# Side-chain substitutions in a minibinder against a bacterial nucleotidyltransferase domain-containing protein

Target sequence: MDECEKDSCRTSLKPELLSKLAHIASEHQDVWALYLFGSHAKGKATEQSDIDLGVLFNPTLNEEQVWSLRLQLADRFSTVGSPRQVDLVVMGEDLDLSFRILRQGIKLYVKNHDEVCSREATLASMYYDFKPFLDAYLRSVAKGFRAVG

Starting minibinder, 75 residues: SPRIRRLLEEMIEAVENAPPDEVEAAVREAFEEYMRRNGGGSPIARRIFRLILSRFRAFDPEHVIEFLEELIEIA

Folding the sequences together gives this model.
Amino acid sequence: MDECEKDSCRTSLKPELLSKLAHIASEHQDVWALYLFGSHAKGKATEQSDIDLGVLFNPTLNEEQVWSLRLQLADRFSTVGSPRQVDLVVMGEDLDLSFRILRQGIKLYVKNHDEVCSREATLASMYYDFKPFLDAYLRSVAKGFRAVG
Amino acid sequence: SPRIRRLLEEMIEAVENAPPDEVEAAVREAFEEYMRRNGGGSPIARRIFRLILSRFRAFDPEHVIEFLEELIEIA
Repeated sequence: MDECEKDSCRTSLKPELLSKLAHIASEHQDVWALYLFGSHAKGKATEQSDIDLGVLFNPTLNEEQVWSLRLQLADRFSTVGSPRQVDLVVMGEDLDLSFRILRQGIKLYVKNHDEVCSREATLASMYYDFKPFLDAYLRSVAKGFRAVG
Repeated sequence: SPRIRRLLEEMIEAVENAPPDEVEAAVREAFEEYMRRNGGGSPIARRIFRLILSRFRAFDPEHVIEFLEELIEIA
């Protein structure tokens, strides 16, 4: 709701650049969605600020296919994003980051609305299933003192 | 999840029954058996297992058992 007012668009990213990124994504059949998310909000909005992208792939791809597509896309996005560096993450690899991208990211490209919505719901569900275990782990790390054996 | 709960219970048994220098190996073996029994497991189970392994670096069996017991309450 409030993403348009949020000025991560300081956003020095021009609409033409966003369109080029979306177009690249659309040329790959196994790319289901592309998201922009921002380390920009962390005070790194300079000429050197990275462009942070998330990509949602066809969930039937194996790890080798994901790896190959990730490298291809990273290369193409980096060419278009120059001189800014482009950081590309694959949705689902880090559930906490993926959930944050789903909540706060901007969708640049969606191949099929219904399929993407269904997959996003699955990722959110996985995050909610995992979150309590992650929280328990973080509490355990905070207690960390028993490691002195 | 009953399957994850059972896995965690088996891991606690491994921690309690293995010689101290074999605890991590016993827990890893319990996870591998779970994966075989359940057709390769689930993405969530693998993520939970990685959290557990991260705590074994502490080499504090009491602390690891407390962590596993907390995970059981979640599962």

The target is a bacterial nucleotidyltransferase domain-containing protein, and the site considered here is largely helical. Its stretch from Met126 to Phe145 presents the aromatic residues Phe130, Phe133 and Tyr137 among aliphatic and polar neighbours. Two mostly loop segments of the target, Pro59 to Glu63 and Gly92 to Leu95, complete the surface.

All structures and binding outcomes are computed rather than measured, and may be mistaken. Each round modifies the best design so far, called the incumbent, and is compared with it. The first incumbent is the starting design, which cannot be placed reliably on the target.

## Round 1: G41R

Binder Gly41, a loop residue with no assignable contacts, becomes arginine. Predicted binding improves over the incumbent, and G41R is carried forward. The binder now adopts a defined position, but Arg41 has no consistent partner on the target, so its contacts do not explain the gain.

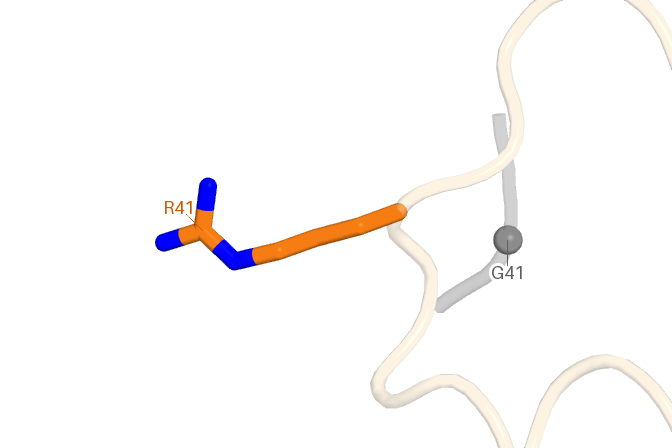
G41R is shown in an overlay, with the old side chain gray and the new one orange; target residues, blue in close-ups, are too distant to appear here. Each close-up shows one of several predicted models, with close polar atoms joined by dashes; some don't hold up in repeat predictions, and the text doesn't count them.

## Round 2: S54A

Alanine replaces Ser54, which lies in binder helix 3 against target Tyr137. The computed outcome for engagement of the target is a loss, and serine stays. The variant has no dependable placement, suggesting that the hydroxyl matters beside the partly polar tyrosine.

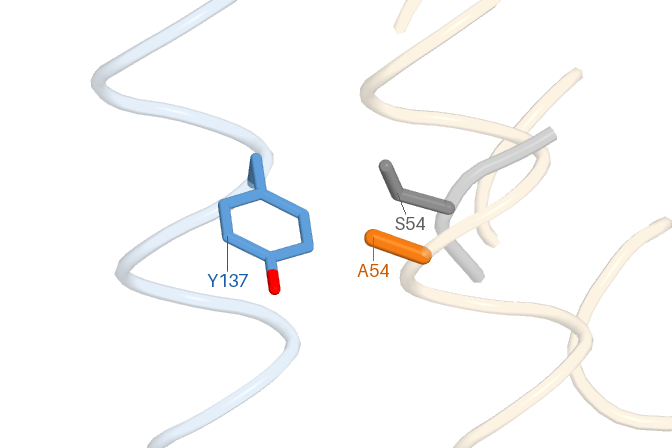
S54A is shown beside target Tyr137.

## Round 3: L71G

Leu71 of binder helix 4, which rests on target Phe133, becomes glycine. The likely effect is that binding gets much weaker, so leucine is retained. No well-defined complex emerges. Glycine removes the hydrophobic cover for the ring and may also loosen the helix.

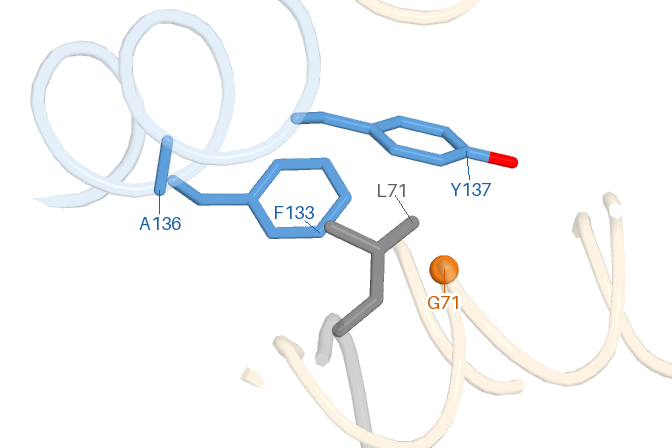
L71G is shown with target Phe133, Ala136 and Tyr137.

## Round 4: I48T

Threonine replaces Ile48, a binder helix 3 residue touching target Phe130 and Phe133. Against the incumbent, I48T is predicted to be far weaker, and it is discarded. The binder's position becomes uncertain, plausibly because a shorter, hydroxyl-bearing side chain fits poorly against these nonpolar rings.

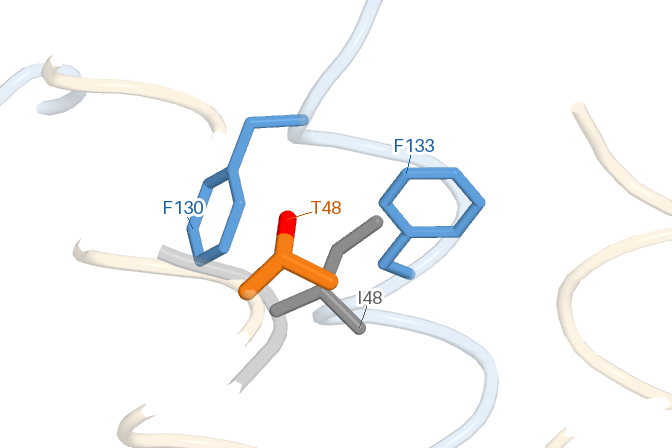
I48T appears with target Phe130 and Phe133.

## Round 5: R55H

Arg55 in binder helix 3 becomes histidine. The arginine lies against target Tyr137, Ser140 and Val141, and hydrogen-bonds to both the side chain and backbone of that serine. The expectation is that R55H greatly weakens binding, and the incumbent stands. No reliable pose remains; in this background, histidine may lack the reach to replace arginine's contacts.

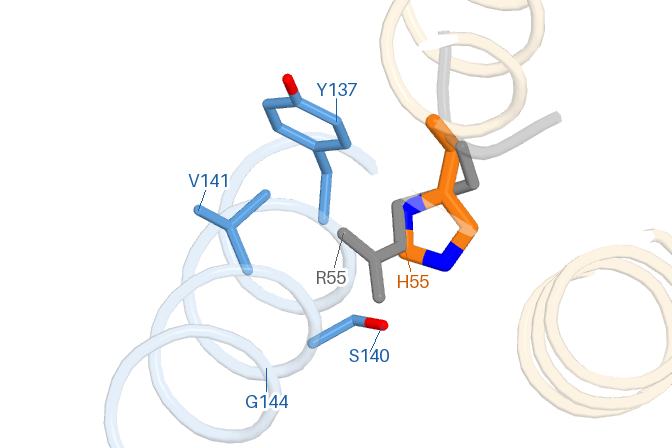
R55H is shown with target Tyr137, Ser140, Val141 and Gly144.

## Round 6: E70K

Lysine replaces Glu70 of binder helix 4, the salt-bridge partner of target Arg139. The main point about E70K is that it sharply weakens the modelled interaction, so glutamate is kept. The variant cannot be positioned with confidence, probably because charge reversal turns an attraction into a repulsion.

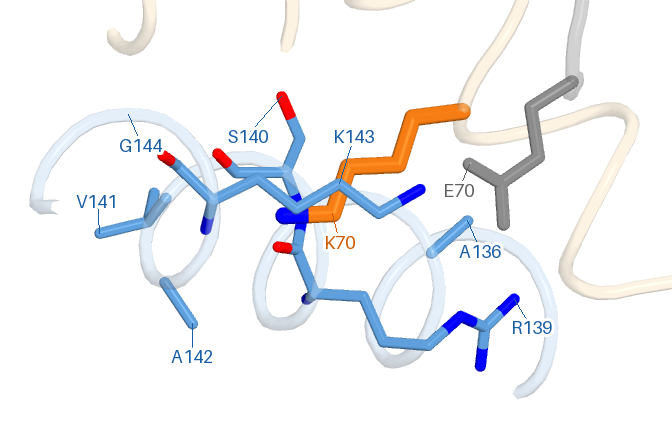
E70K is overlaid on the earlier pose near target Ala136, Arg139, Ser140 and Lys143.

## Round 7: I44H

Ile44, early in binder helix 3, contacts target Asp129, Phe130 and Phe133 and is changed to histidine. Predicted binding deteriorates severely versus the incumbent, which remains in place. The complex is no longer well defined. A flat, polar imidazole seems a poor substitute for branched hydrocarbon at the edge of the aromatic patch.

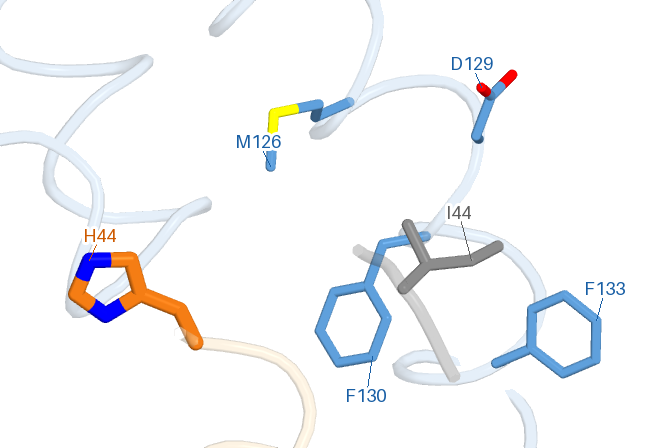
I44H is overlaid on the earlier pose with target Met126, Asp129, Phe130 and Phe133.

## Round 8: F59M, F67H and E70F

Binder loop residue Phe59, which grazes target Val141 and Phe145, becomes methionine. In helix 4, histidine replaces Phe67, which covers target Ala136, Tyr137 and Ser140, and phenylalanine replaces Glu70, the partner of target Arg139.

The computed outcome for engagement is a large loss, and none of the substitutions is kept. The variant has no trustworthy pose. Removing the salt bridge and making position 67 polar are both plausible causes, but the effects cannot be separated.

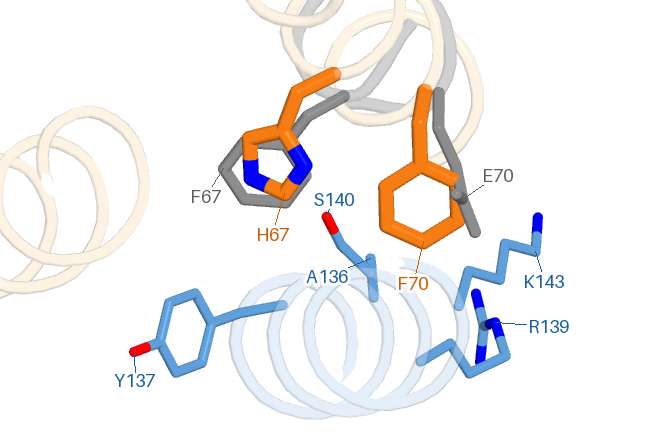
F67H and E70F are overlaid on the earlier pose near target Ala136, Tyr137, Arg139 and Ser140.

## Round 9: L51M, R55K and F59Y

Methionine replaces Leu51 of binder helix 3, which sits among target Phe130, Phe133, Leu134 and Tyr137. Binder Arg55, hydrogen-bonded to target Ser140, becomes lysine, and the lightly engaged binder Phe59 becomes tyrosine.

The predicted effect is that binding gets much weaker, and the set is dropped. No convincing placement survives. Although each change is conservative, leucine's branched shape or arginine's spread of hydrogen-bond donors may be hard to replace here.

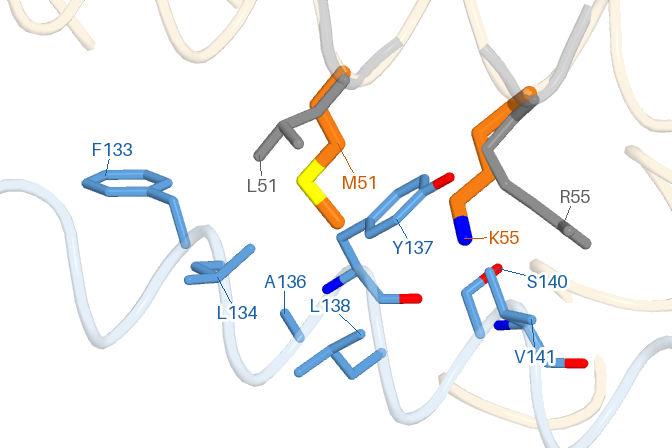
L51M and R55K are overlaid on the earlier pose near target Phe133, Leu134, Tyr137 and Ser140.

## Round 10: R47N

Asparagine replaces Arg47 in binder helix 3. The arginine hydrogen-bonds to the backbone of target Gly92 and leans on target Leu95 and Phe130. Against the incumbent, R47N is predicted to be far stronger, and it joins G41R.

Asn47 preserves the packing while hydrogen-bonding instead to the backbone of target Glu93 and Leu95. Binder Arg46 also gains a salt bridge with target Glu63. A short amide can both donate and accept hydrogen bonds, which probably suits the loop backbone and may let the helix seat more favourably.

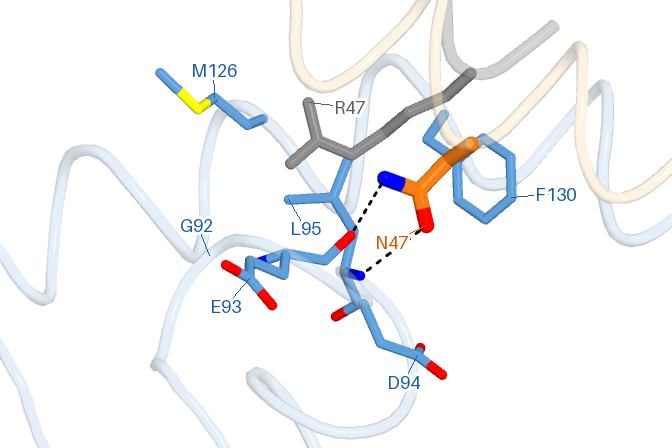
R47N is shown with target Gly92 to Leu95, Met126 and Phe130.

## Round 11: N47S, R50H and L51I

All three substitutions fall in binder helix 3. Serine replaces the loop-binding Asn47, histidine replaces Arg50, which hydrogen-bonds to the backbone of target Glu93, and isoleucine replaces Leu51 in the aromatic patch. The expectation is that this combination greatly weakens binding, and it is not adopted.

Ser47 retains only its contact with target Phe130, His50 finds no stable partner, and Ile51 meets the aromatic rings but misses target Leu134. The loss probably reflects release of the target loop, poorer hydrophobic fit, or both.

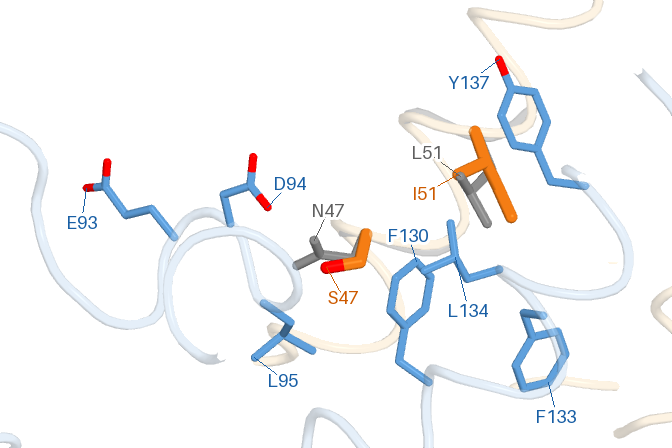
L51I and N47S appear with target Glu93, Leu95, Phe130, Phe133, Leu134 and Tyr137.

## Round 12: P43V

Valine replaces Pro43 of binder helix 3, which touches target Leu95 and Met126. The main point about P43V is that it leaves the modelled interaction about the same, and proline stays. Val43 touches the same residues, suggesting that either compact nonpolar side chain suffices.

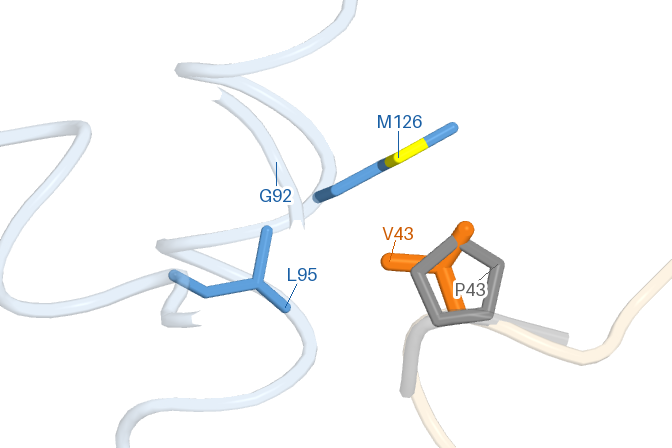
P43V is shown with target Gly92, Leu95 and Met126.

## Round 13: R55H, F67L and L71M

Binder Arg55, in contact with target Tyr137, Ser140 and Val141, becomes histidine. In binder helix 4, leucine replaces Phe67 over target Ala136, Tyr137 and Ser140, and methionine replaces Leu71 on target Phe133. Predicted binding improves over the incumbent, and all three are carried forward.

His55 keeps the packing against target Tyr137 and the hydrogen bond to Ser140, while target Val141 is now met by binder Phe59. Leu67 and Met71 retain their predecessors' partners, and binder Leu51 loses contact with target Phe133. This looks like a collective repacking, for which no single substitution can be credited. Since R55H alone is strongly unfavourable in round 5, its acceptance presumably depends on the accompanying changes, on Asn47, or on both.

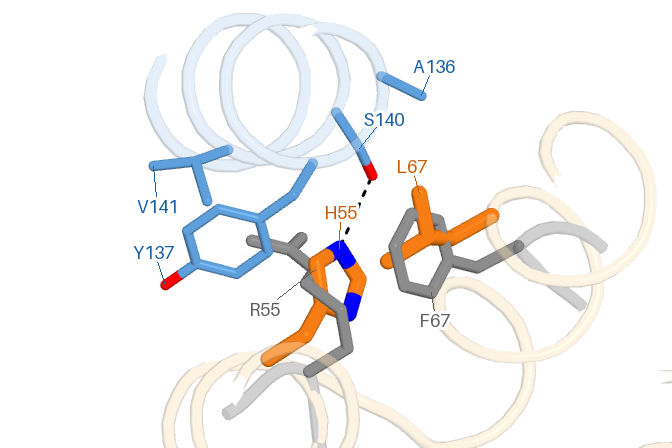
R55H and F67L appear with target Ala136, Tyr137, Ser140 and Val141.

## Round 14: S54N, F59Y and M71L

Binder Ser54, which now hydrogen-bonds to target Tyr137 as well as touching it, becomes asparagine. Tyrosine replaces binder Phe59 against target Val141 and Gly144, and binder Met71, on target Phe133, reverts to leucine. The computed outcome for engagement is a loss, leaving the incumbent unchanged.

Asn54 touches the target tyrosine without the hydrogen bond, Tyr59 keeps only target Val141, and Leu71 still meets target Phe133. Binder His55 loses its bond to target Ser140, and binder Leu67 parts from target Ala136 and Ser140. Extra bulk at position 54 or 59 may displace this end of the interface.

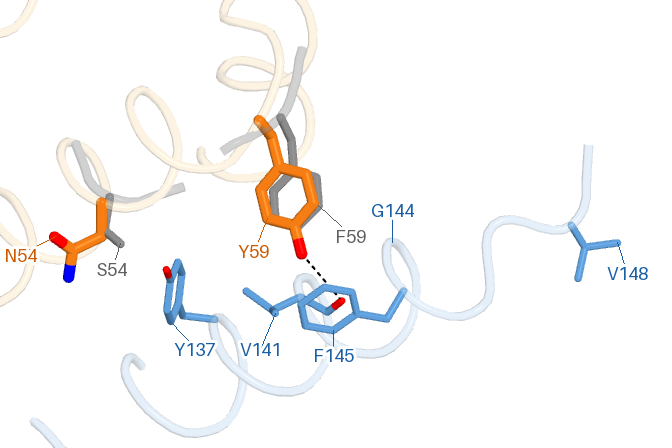
F59Y and S54N appear with target Tyr137, Val141, Gly144 and Phe145.

## Round 15: I48V, F59Q and M71Q

Valine replaces binder Ile48 against target Phe130 and Phe133. Glutamine replaces both binder Phe59, on target Val141 and Gly144, and binder Met71, on target Phe133. The expected effect is that binding gets much weaker, and the variant is set aside.

Val48 keeps its partners, but Gln59 only brushes target Gly144. Gln71 still touches target Phe133 and adds a hydrogen bond to its backbone, and binder Leu51 regains that ring. However, binder Ser54, His55 and Leu67 each lose an interaction with the target helix. The additions apparently cannot offset the reduction in hydrophobic surface.

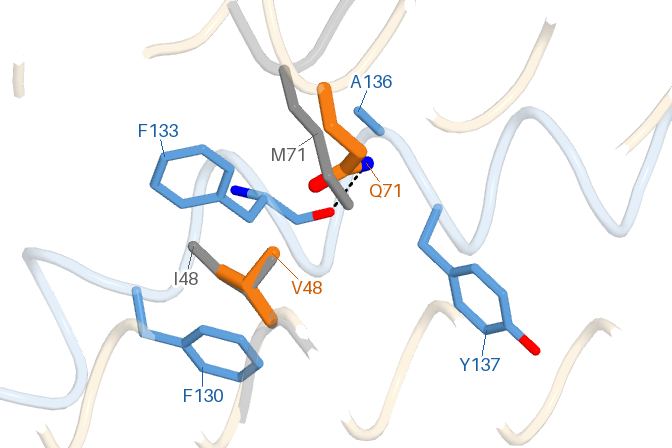
I48V and M71Q are shown with target Phe130, Phe133, Ala136 and Tyr137.

## Round 16: I44T, E66W and E70S

Threonine replaces binder Ile44, now resting on target Asp129. In binder helix 4, Glu66, which skims target Lys143, becomes tryptophan, and Glu70, which touches target Ala136 and pairs with Arg139, becomes serine. Against the incumbent, the combination is predicted to be far weaker and is discarded.

Thr44 shifts to target Phe133, while neither Trp66 nor Ser70 holds a steady contact. Binder Arg41 loses a hydrogen bond to the backbone of target Pro59, and binder Pro43 and Ser54 lose their packing against target Leu95 and Tyr137, respectively. Removal of the salt bridge is a plausible contributor, consistent with round 6, although it is not isolated here.

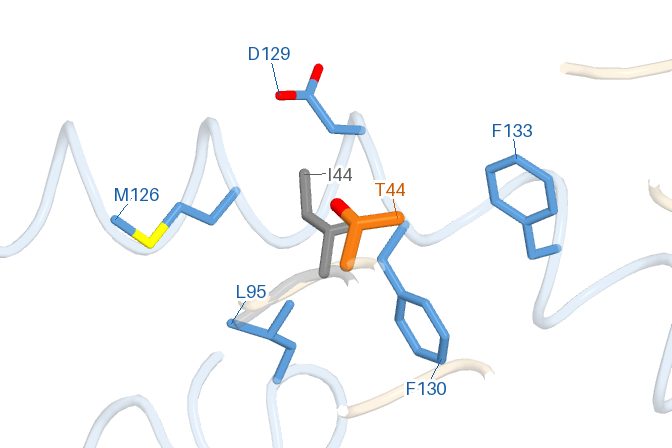
I44T is shown with target Leu95, Met126, Asp129, Phe130 and Phe133.

## The resulting design: G41R, R47N, R55H, F67L and L71M

The best design overall is the incumbent from round 13. It has a confidently modelled interface and is predicted to bind far better than the starting design.

Final sequence: SPRIRRLLEEMIEAVENAPPDEVEAAVREAFEEYMRRNGGRSPIARNIFRLILSHFRAFDPEHVIELLEEMIEIA

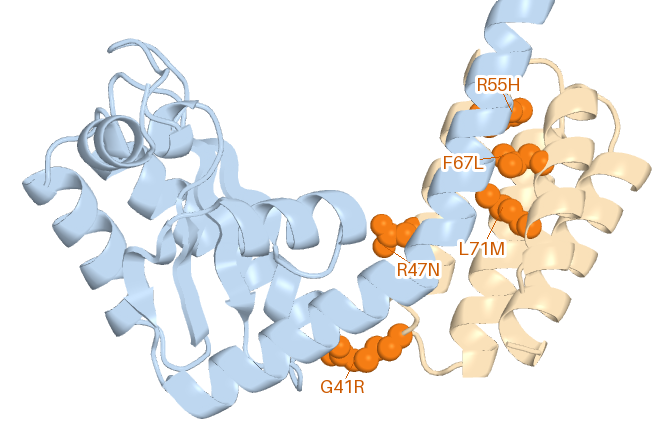
The whole complex shows the target in pale blue and the binder in pale orange, with side chains that differ from the start as orange spheres.

The predictions favour a binder that covers target Phe130, Phe133 and Tyr137 with well-fitted nonpolar side chains. Binder Ile48 and Leu51 supply these from helix 3, and Leu67 and Met71 from helix 4, supported by Ile4, Ile74 and Ala75. At the margins, the preferred design keeps Ile44 and Phe59, while position 43 accepts proline or valine.

Around this core, the predictions favour closely matched polar groups. The clearest case is the short amide of binder Asn47, which bonds to the backbone of target Glu93 and Leu95. Binder Arg41 and Arg50 also engage loop backbone, and binder Ser54 and His55 hydrogen-bond to target Tyr137 and Ser140, although histidine is favoured only in combination with other changes. Salt bridges call for a positive residue at binder position 46, facing target Glu63, and a negative one at position 70, facing target Arg139.

On this computed evidence, the changes to avoid are polar side chains at binder positions 44 and 48, removal of the side chain at 71, loss of the small hydroxyl at 54, and reversal or probably removal of the charge at 70.